# Mutational analysis of a minibinder against ATP synthase subunit epsilon

The target was the F0F1 ATP synthase subunit epsilon from Metamycoplasma.

Target sequence: MAKLFNITINTPDGLYLDEDIQIATFKTSQGYKGIMANATEFTAAIIPSKLILKYGDNTEKIYYVGTGIIHFKDNYMSIIINEISLTPLQKIKFEENEEAKKYSIIEQFSIKRNLIK

Starting binder: DLIALITAIVIKAAAKGVPIEPFKDEFSNLSPEEKELKKKEGRERYKELYGEDLSPYDDLLESLFEDQ

Predicted complex (target, then binder):
């Protein structure tokens, strides 16, 4: 019933994951995007965030990703990222502090991109 | 910047055989001057990240930035 597309994730160490999924949710400089089957072609930068994969049985997996690039065309998503883990990246605990909000300005810049050159 | 960082990451993956063809459109619309700048910055980021010179992969770097 759910339409699926292929996702392939590579790191500098080679192939990490090659699966068929229903929805990929990831963060770009423009904010979070959710991609389903039959979306139109695009290429985008992916920035440190959660990558949420929803499978055909509606289960979800959450990956913690670094920086990279994503391309989607003809129901094939190709990703290269510098790191990916099932556990939170080492900076997660610091993000809770209000002081850390000024150094995690990438999210705020993604919202106000045309105000920042 | 983000493009320079991504360049380094992509070249490191390409050195291991990961295809780069899907991503070339993102780089091909830069002016010649911007391409040279991003290649230079990409080399700097590559050395920062991986502790080695990018020069063995110069053909891959040029291929990533070539016009479509």
């Amino acid at each position: 019933m759910a339409k699926l597309f292929n996702i392939t994730i590579n790191t500098p160490d080679g192939l990490y994951l090659d699966e068929d999924i229903q929805i990929a949710t990831f963060k770009t400089s423009q904010g979070y995007k959710g991609i389903m089957a039959n979306a139109t072609e695009f290429t985008a930068a992916i920035i440190p965030s959660k990558l949420i994969l929803k499978y055909g049985d509606n289960t979800e997996k959450i990956y913690y990703v670094g920086t990279g690039i994503i391309h989607f065309k003809d129901n094939y998503m190709s990703i290269i990222i510098n790191e990916i883990s099932l556990t939170p990246l080492q900076k997660i605990k610091f993000e809770e502090n209000e002081e850390a909000k000024k150094y995690s300005i990438i999210e705020q810049f993604s919202i106000k991109r045309n105000l920042i050159k | 910047d983000l493009i320079a960082l991504i360049t380094a990451i992509v070249i490191k993956a390409a050195a291991k055989g990961v295809p780069i063809e899907p991503f070339k459109d993102e780089f091909s619309n830069l002016s010649p001057e911007e391409k040279e700048l991003k290649k230079k910055e990409g080399r700097e980021r590559y050395k920062e990240l991986y502790g080695e010179d990018l020069s063995p992969y110069d053909d891959l770097l040029e291929s990533l930035f070539e016009d479509q």

All structures and outcomes below are predictions from a structural model and have not been checked by experiment.

## Step 1: N29S

N29S was favored by the calculation and became the baseline. Neither asparagine nor serine made steady contact with the target from this binder loop position. The pose shifted, but the contacts did not explain the gain.

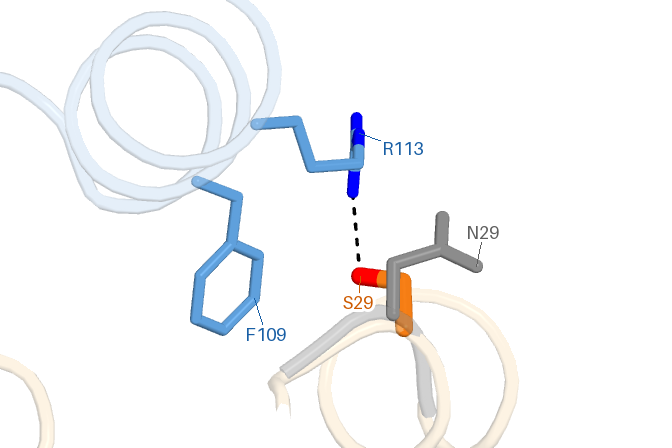
N29S near target Phe109 and Arg113, with the old binder overlaid on the new pose (old side chain gray, new orange, target residues blue). Dashes in these pictures mark polar contacts in a single prediction; the text follows the consensus of the predictions, so the two can differ.

## Step 2: V10I

V10I was predicted to be tolerated, and the baseline stayed. In binder helix 1, Val10 had rested on target Ile80, whereas isoleucine met target Ile69 in a shifted pose. Binder Phe27 lost its own contact with Ile69, suggesting a rearrangement of hydrophobic contacts without net gain.

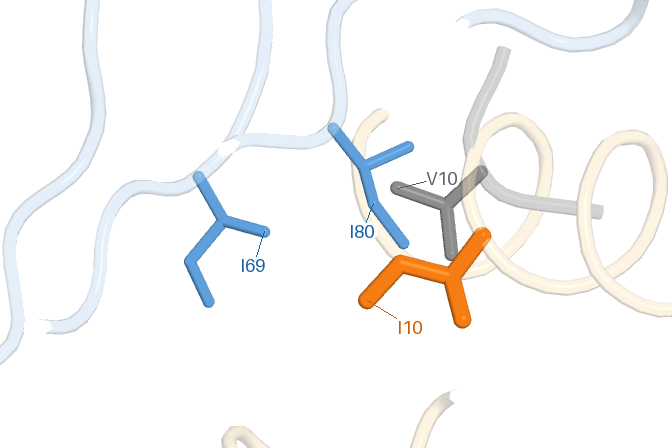
V10I with target Ile69 and Ile80.

## Step 3: L2D and P22A

The calculation disfavored L2D with P22A, and both were dropped. In helix 1, aspartate gave up the contact of Leu2 with target Ala45, a nonpolar partner poorly suited to a charge. In helix 2, Ala22 kept target His71 but lost Ser78. The pose moved, bringing binder Ile6 and Ile9 new contacts but separating Phe27 from target Ile69. Neither mutation could be blamed individually.

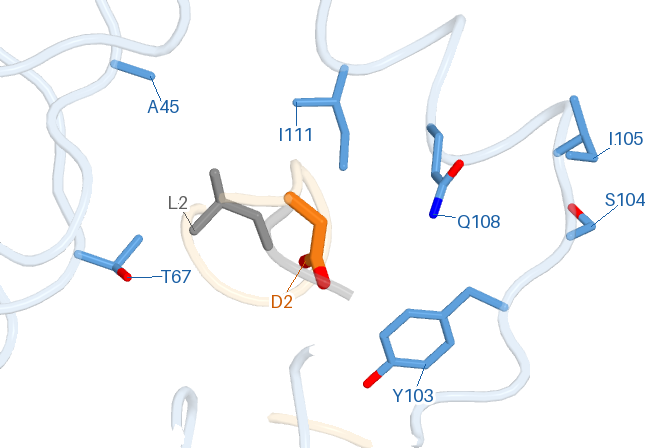
L2D with nearby target residues, including Ala45, Thr67 and Tyr103.

## Step 4: L5T

L5T left the modelled interaction essentially unchanged and was not retained. Leu5, in helix 1, had lain against target Thr67, which the shorter threonine only grazed. In the shifted pose binder Ile9 gained target Pro12, possibly offsetting the loss.

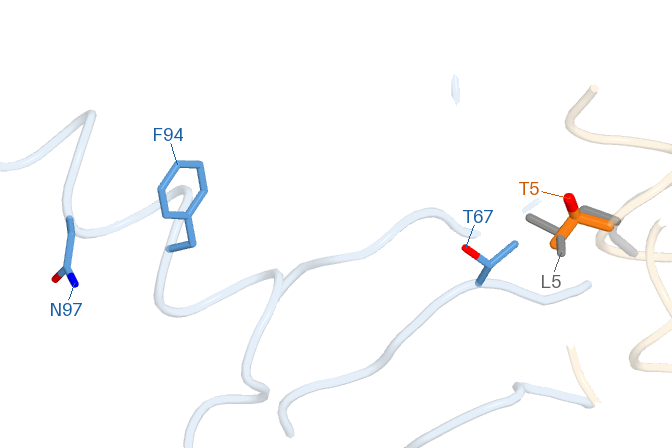
L5T with target Thr67, Phe94 and Asn97.

## Step 5: V10A

V10A was predicted to be severely damaging and was discarded. Alanine lost the contact with target Ile80, which binder Ile9 picked up as the pose changed. Binder Ile6 left target Ala45 and Gly68, and Phe27 left Ile69. Since isoleucine had been tolerated, position 10 probably needed enough hydrophobic bulk to reach the target's strands.

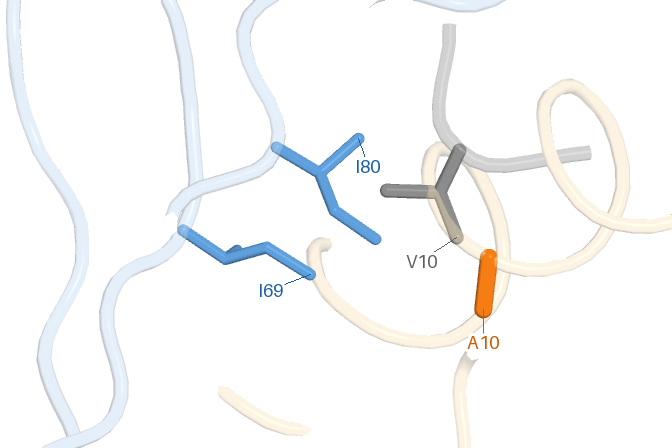
V10A with target Ile69 and Ile80.

## Step 6: E48F

The calculation was indifferent to E48F, so the baseline stood. The pose shifted, but neither side chain at this helix 3 position engaged the target steadily, leaving the aromatic ring without a partner there.

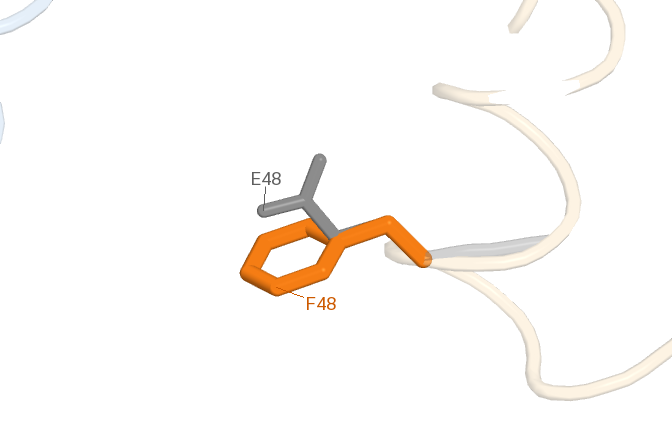
E48F, with the old binder overlaid on the new pose and no target residue near enough to draw.

## Step 7: L2R

With L2R the modelled interaction became much weaker, and the mutation was rejected. Arginine met target Ile47 instead of Ala45. In the altered pose, binder Pro22 lost target Ser78, and Glu26 replaced Phe27 against target Ile69. Taken with step 3, this suggested that charge of either sign suited position 2 poorly.

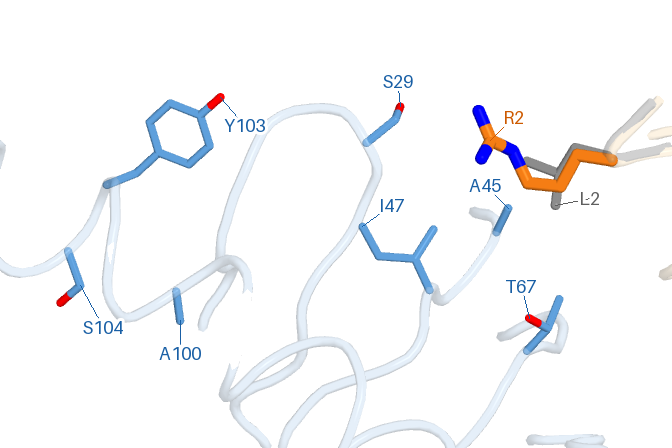
L2R with nearby target residues, including Ala45, Ile47 and Thr67.

## Step 8: A13P and P22A

A13P with P22A was strongly disfavored by the calculation and was not kept. Ala13 had lightly brushed target Thr11, Pro12 and Ile80, and proline pressed more closely on the latter two. Ala22 again lost target Ser78. The pose shifted, and despite gains by binder Ile9 and Tyr50, Ile6 lost target Ala45 and Gly68 and Phe27 lost Ile69. Proline lacks a backbone NH and may have distorted helix 1, although its effect was not isolated.

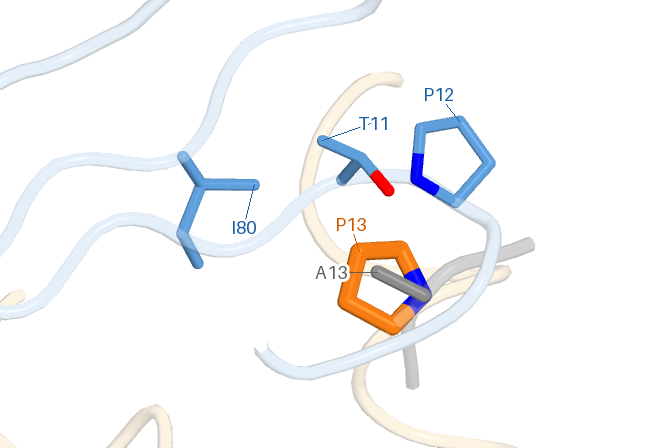
A13P with target Thr11, Pro12 and Ile80.

## Step 9: F23K

F23K was predicted to be highly damaging and was set aside. From helix 2, Phe23 had covered target Ile69, Ile70, His71, Ser78 and Ile80. With lysine, the model could not place the binder reliably. A flexible, charged chain was presumably a poor substitute for a ring on this largely hydrophobic surface.

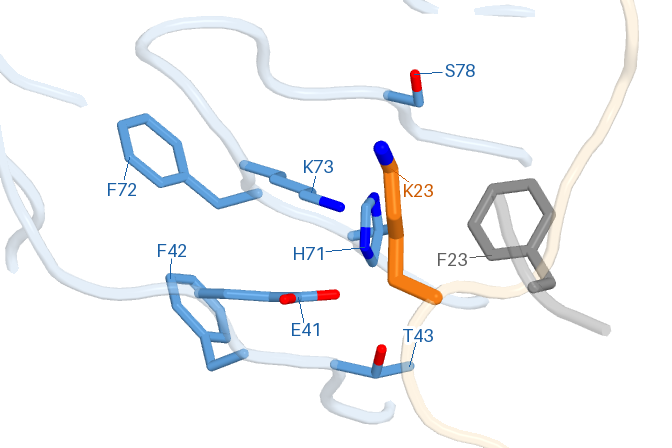
F23K overlaid on the earlier pose, near target residues including Thr43, His71 and Ser78.

## Step 10: L5A and F23Y

Combining L5A and F23Y weakened the modelled interaction, and the baseline remained. Ala5 no longer reached target Thr67. Tyr23 preserved the contacts of phenylalanine except that with target Ile70. Either the shortened side chain at position 5 or the added hydroxyl at position 23 could have been responsible.

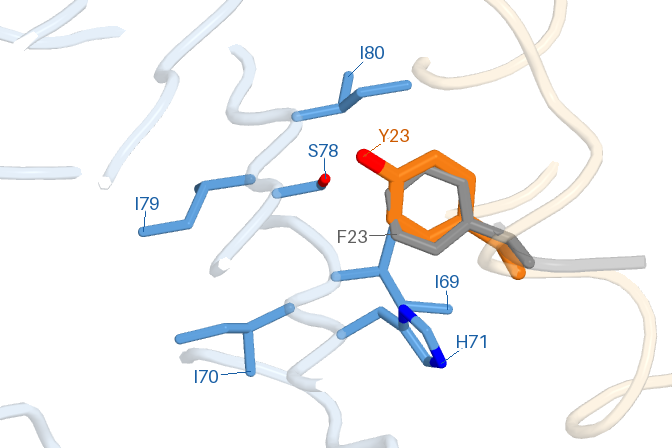
F23Y with target residues including Ile69, Ile70, His71 and Ile80.

## Step 11: F23A

The calculation strongly disfavored F23A, which was also discarded. As with lysine, no dependable binding arrangement emerged. Because alanine removed the ring without adding charge, the phenyl group itself appeared to anchor the binder.

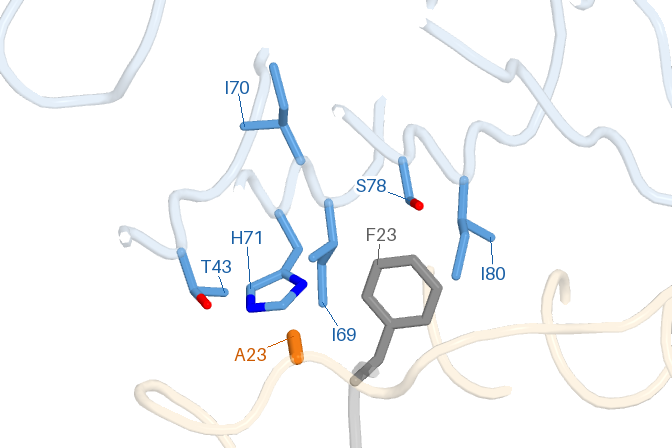
F23A with target residues including Ile69, His71 and Ile80.

## Step 12: R45L

R45L was predicted to be damaging and was not adopted. Binder position 45, in helix 3, had no steady target contact before or after. Binder Glu26 gained a contact with target Ile69, but the contacts offered no clear explanation.

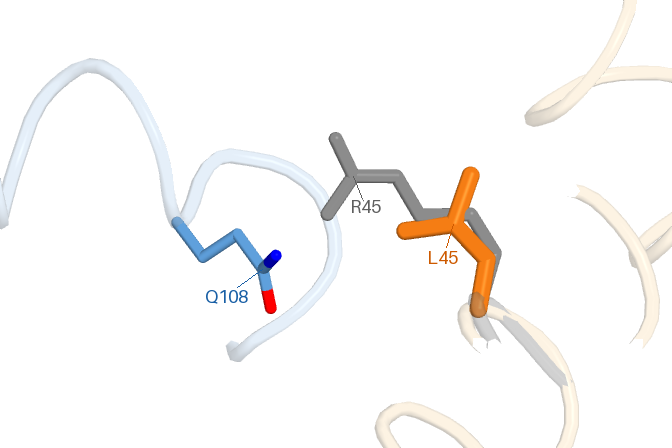
R45L near target Gln108, with the old binder overlaid on the new pose.

## Step 13: K12R and A13I

K12R with A13I made the modelled interaction far weaker, so neither was carried forward. Arg12 kept the contact of lysine with target Pro12, while Ile13 pressed against target Asn10, Thr11, Pro12 and Ile80. Binder Lys16 gained a hydrogen bond to the Pro12 backbone, and Ile9 reached target Ile81. However, binder Leu2 lost target Ala45, Pro22 lost Ser78 and Phe23 lost Ile70. Extra bulk at position 13 may have pried these regions apart, though the two mutations were not separated.

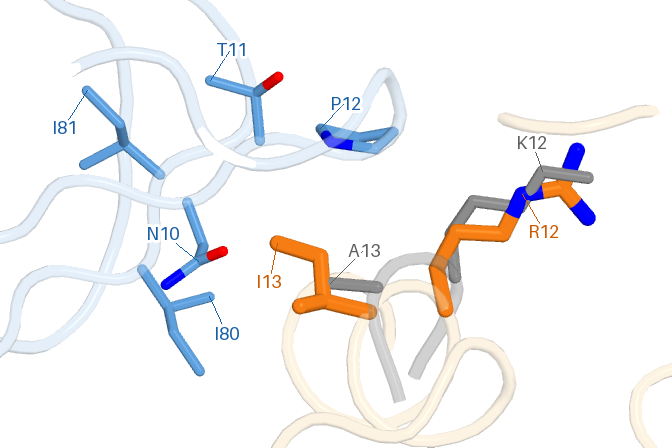
A13I and K12R with target Asn10, Thr11, Pro12, Ile80 and Ile81.

## Step 14: F23M and L30I

The pair F23M and L30I was heavily disfavored by the calculation and was dropped. Methionine retained the partners of Phe23 apart from target Ile70, and binder Phe27 lost target Ile69 as the pose moved. Loop position 30 made no steady contact with either side chain. Loss of the flat, rigid ring was the likelier cause, although L30I may have contributed.

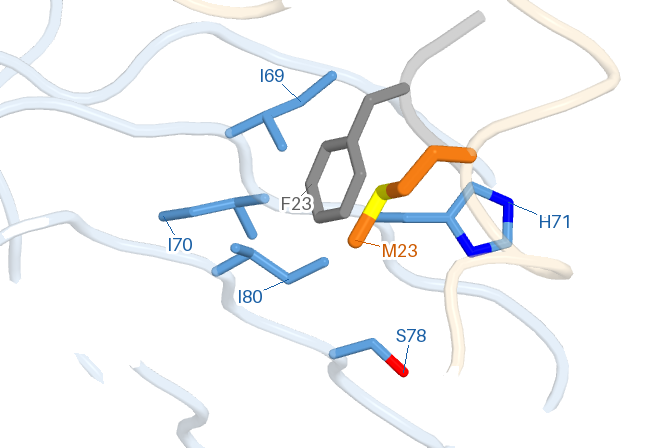
F23M with target Ile69, Ile70, His71, Ser78 and Ile80.

## Step 15: E26A and L30M

E26A with L30M was predicted to be advantageous, and both joined N29S in the new baseline. The pose shifted, with Ala26 in helix 2 resting on target Thr43 as glutamate had. Met30, like leucine, had no steady target partner. Removing a charge from the interface, or alanine's preference for helices, may have helped, but neither mutation was tested alone.

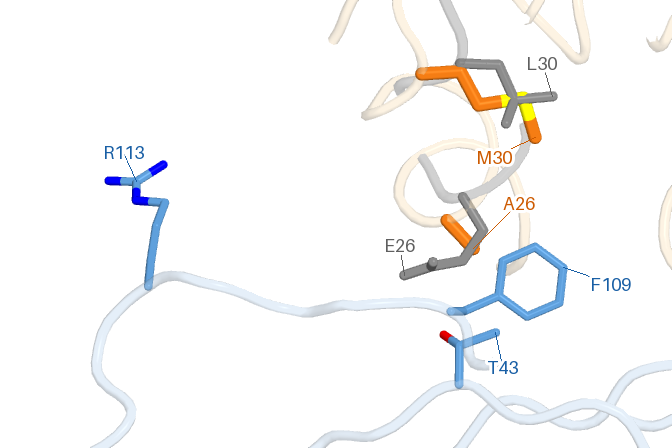
E26A and L30M with target Thr43, Phe109 and Arg113.

## Step 16: V10I and E41L

V10I with E41L was predicted to be tolerated but brought no gain, and the baseline held. Ile10 now kept target Ile80 and added Ile69, which binder Phe27 again lost. Binder Leu2 traded target Ala45 for Tyr103. Binder position 41, in helix 3, made no steady contact before or after. As in step 2, the exchanges appeared to balance.

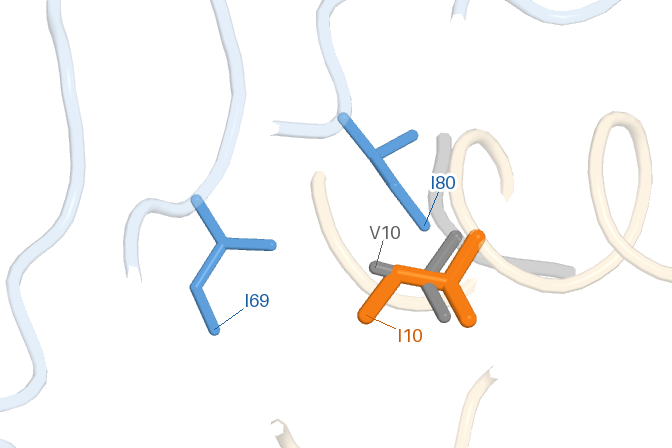
V10I with target Ile69 and Ile80.

## Step 17: A26Y

The modelled interaction stayed about level with A26Y, which was not retained. Tyrosine exchanged target Thr43 for Ala44, Ala45 and Ile69. In the shifted pose, binder Leu2 lost Ala45 and Pro22 lost target Ser78, perhaps cancelling what the ring added.

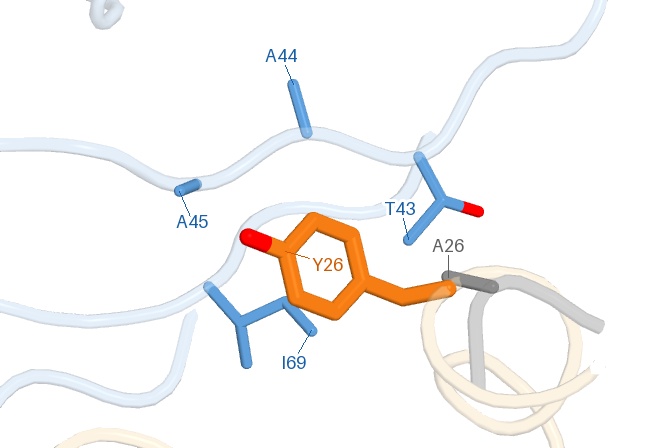
A26Y with target Thr43, Ala44, Ala45 and Ile69, the old binder overlaid on the new pose.

## Step 18: I9N and K16Q

I9N with K16Q was predicted to be very damaging, and the baseline was kept. In helix 1, Ile9 had lain against target Thr67 and Asn82, whereas Lys16 had only skimmed target Pro12 and Asp13. The variant's placement was too uncertain to assign contacts. Replacing hydrophobic Ile9 with a polar side chain was the more plausible cause, but it was not isolated.

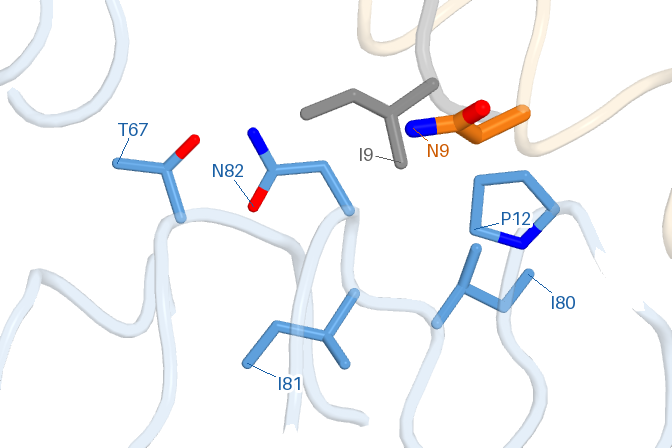
I9N with target Pro12, Thr67, Ile80, Ile81 and Asn82.

## Final design and target preferences

The best design carried E26A, N29S and L30M. The calculation strongly favored it over the starting binder and was confident in its interface.

Final binder: DLIALITAIVIKAAAKGVPIEPFKDAFSSMSPEEKELKKKEGRERYKELYGEDLSPYDDLLESLFEDQ

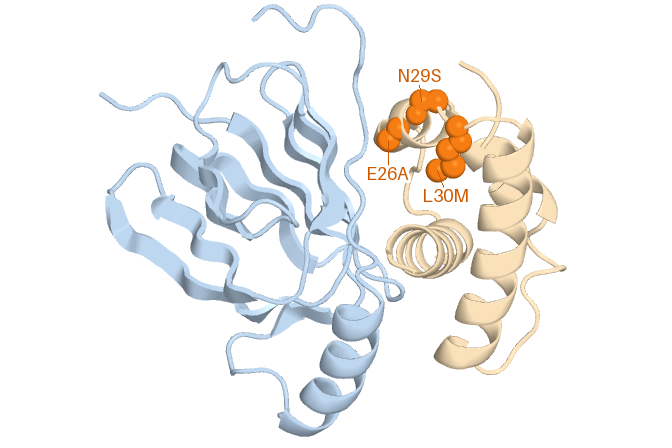
The final complex, with the target pale blue, the binder pale orange and the mutated side chains as orange spheres.

The predictions favored hydrophobic coverage of the target's strands around Ile69 and Ile80 by binder helices 1 and 2. Phe23 appeared central, since every variant replacing it fared worse. Position 10 needed the bulk of valine or isoleucine. Leu2 and Ile6 against target Ala45, Ile9 against Thr67 and Asn82, Pro22 against His71 and Ser78, and Phe27 against Ile69 supported this core, though Ile6 and Phe27 were never mutated, and Ile9 and Pro22 only in pairs.

Binder position 5 accepted threonine, and position 26 did equally well with alanine or tyrosine. Ser29 was favored despite lacking steady contact, while new hydrophobic residues in helix 3 brought no benefit. The predictions argued against charge at position 2, alanine at position 10 and any tested replacement of Phe23. More tentatively, they disfavored a polar residue at position 9 and proline or added bulk at position 13, where closer local contact came with losses elsewhere in the interface.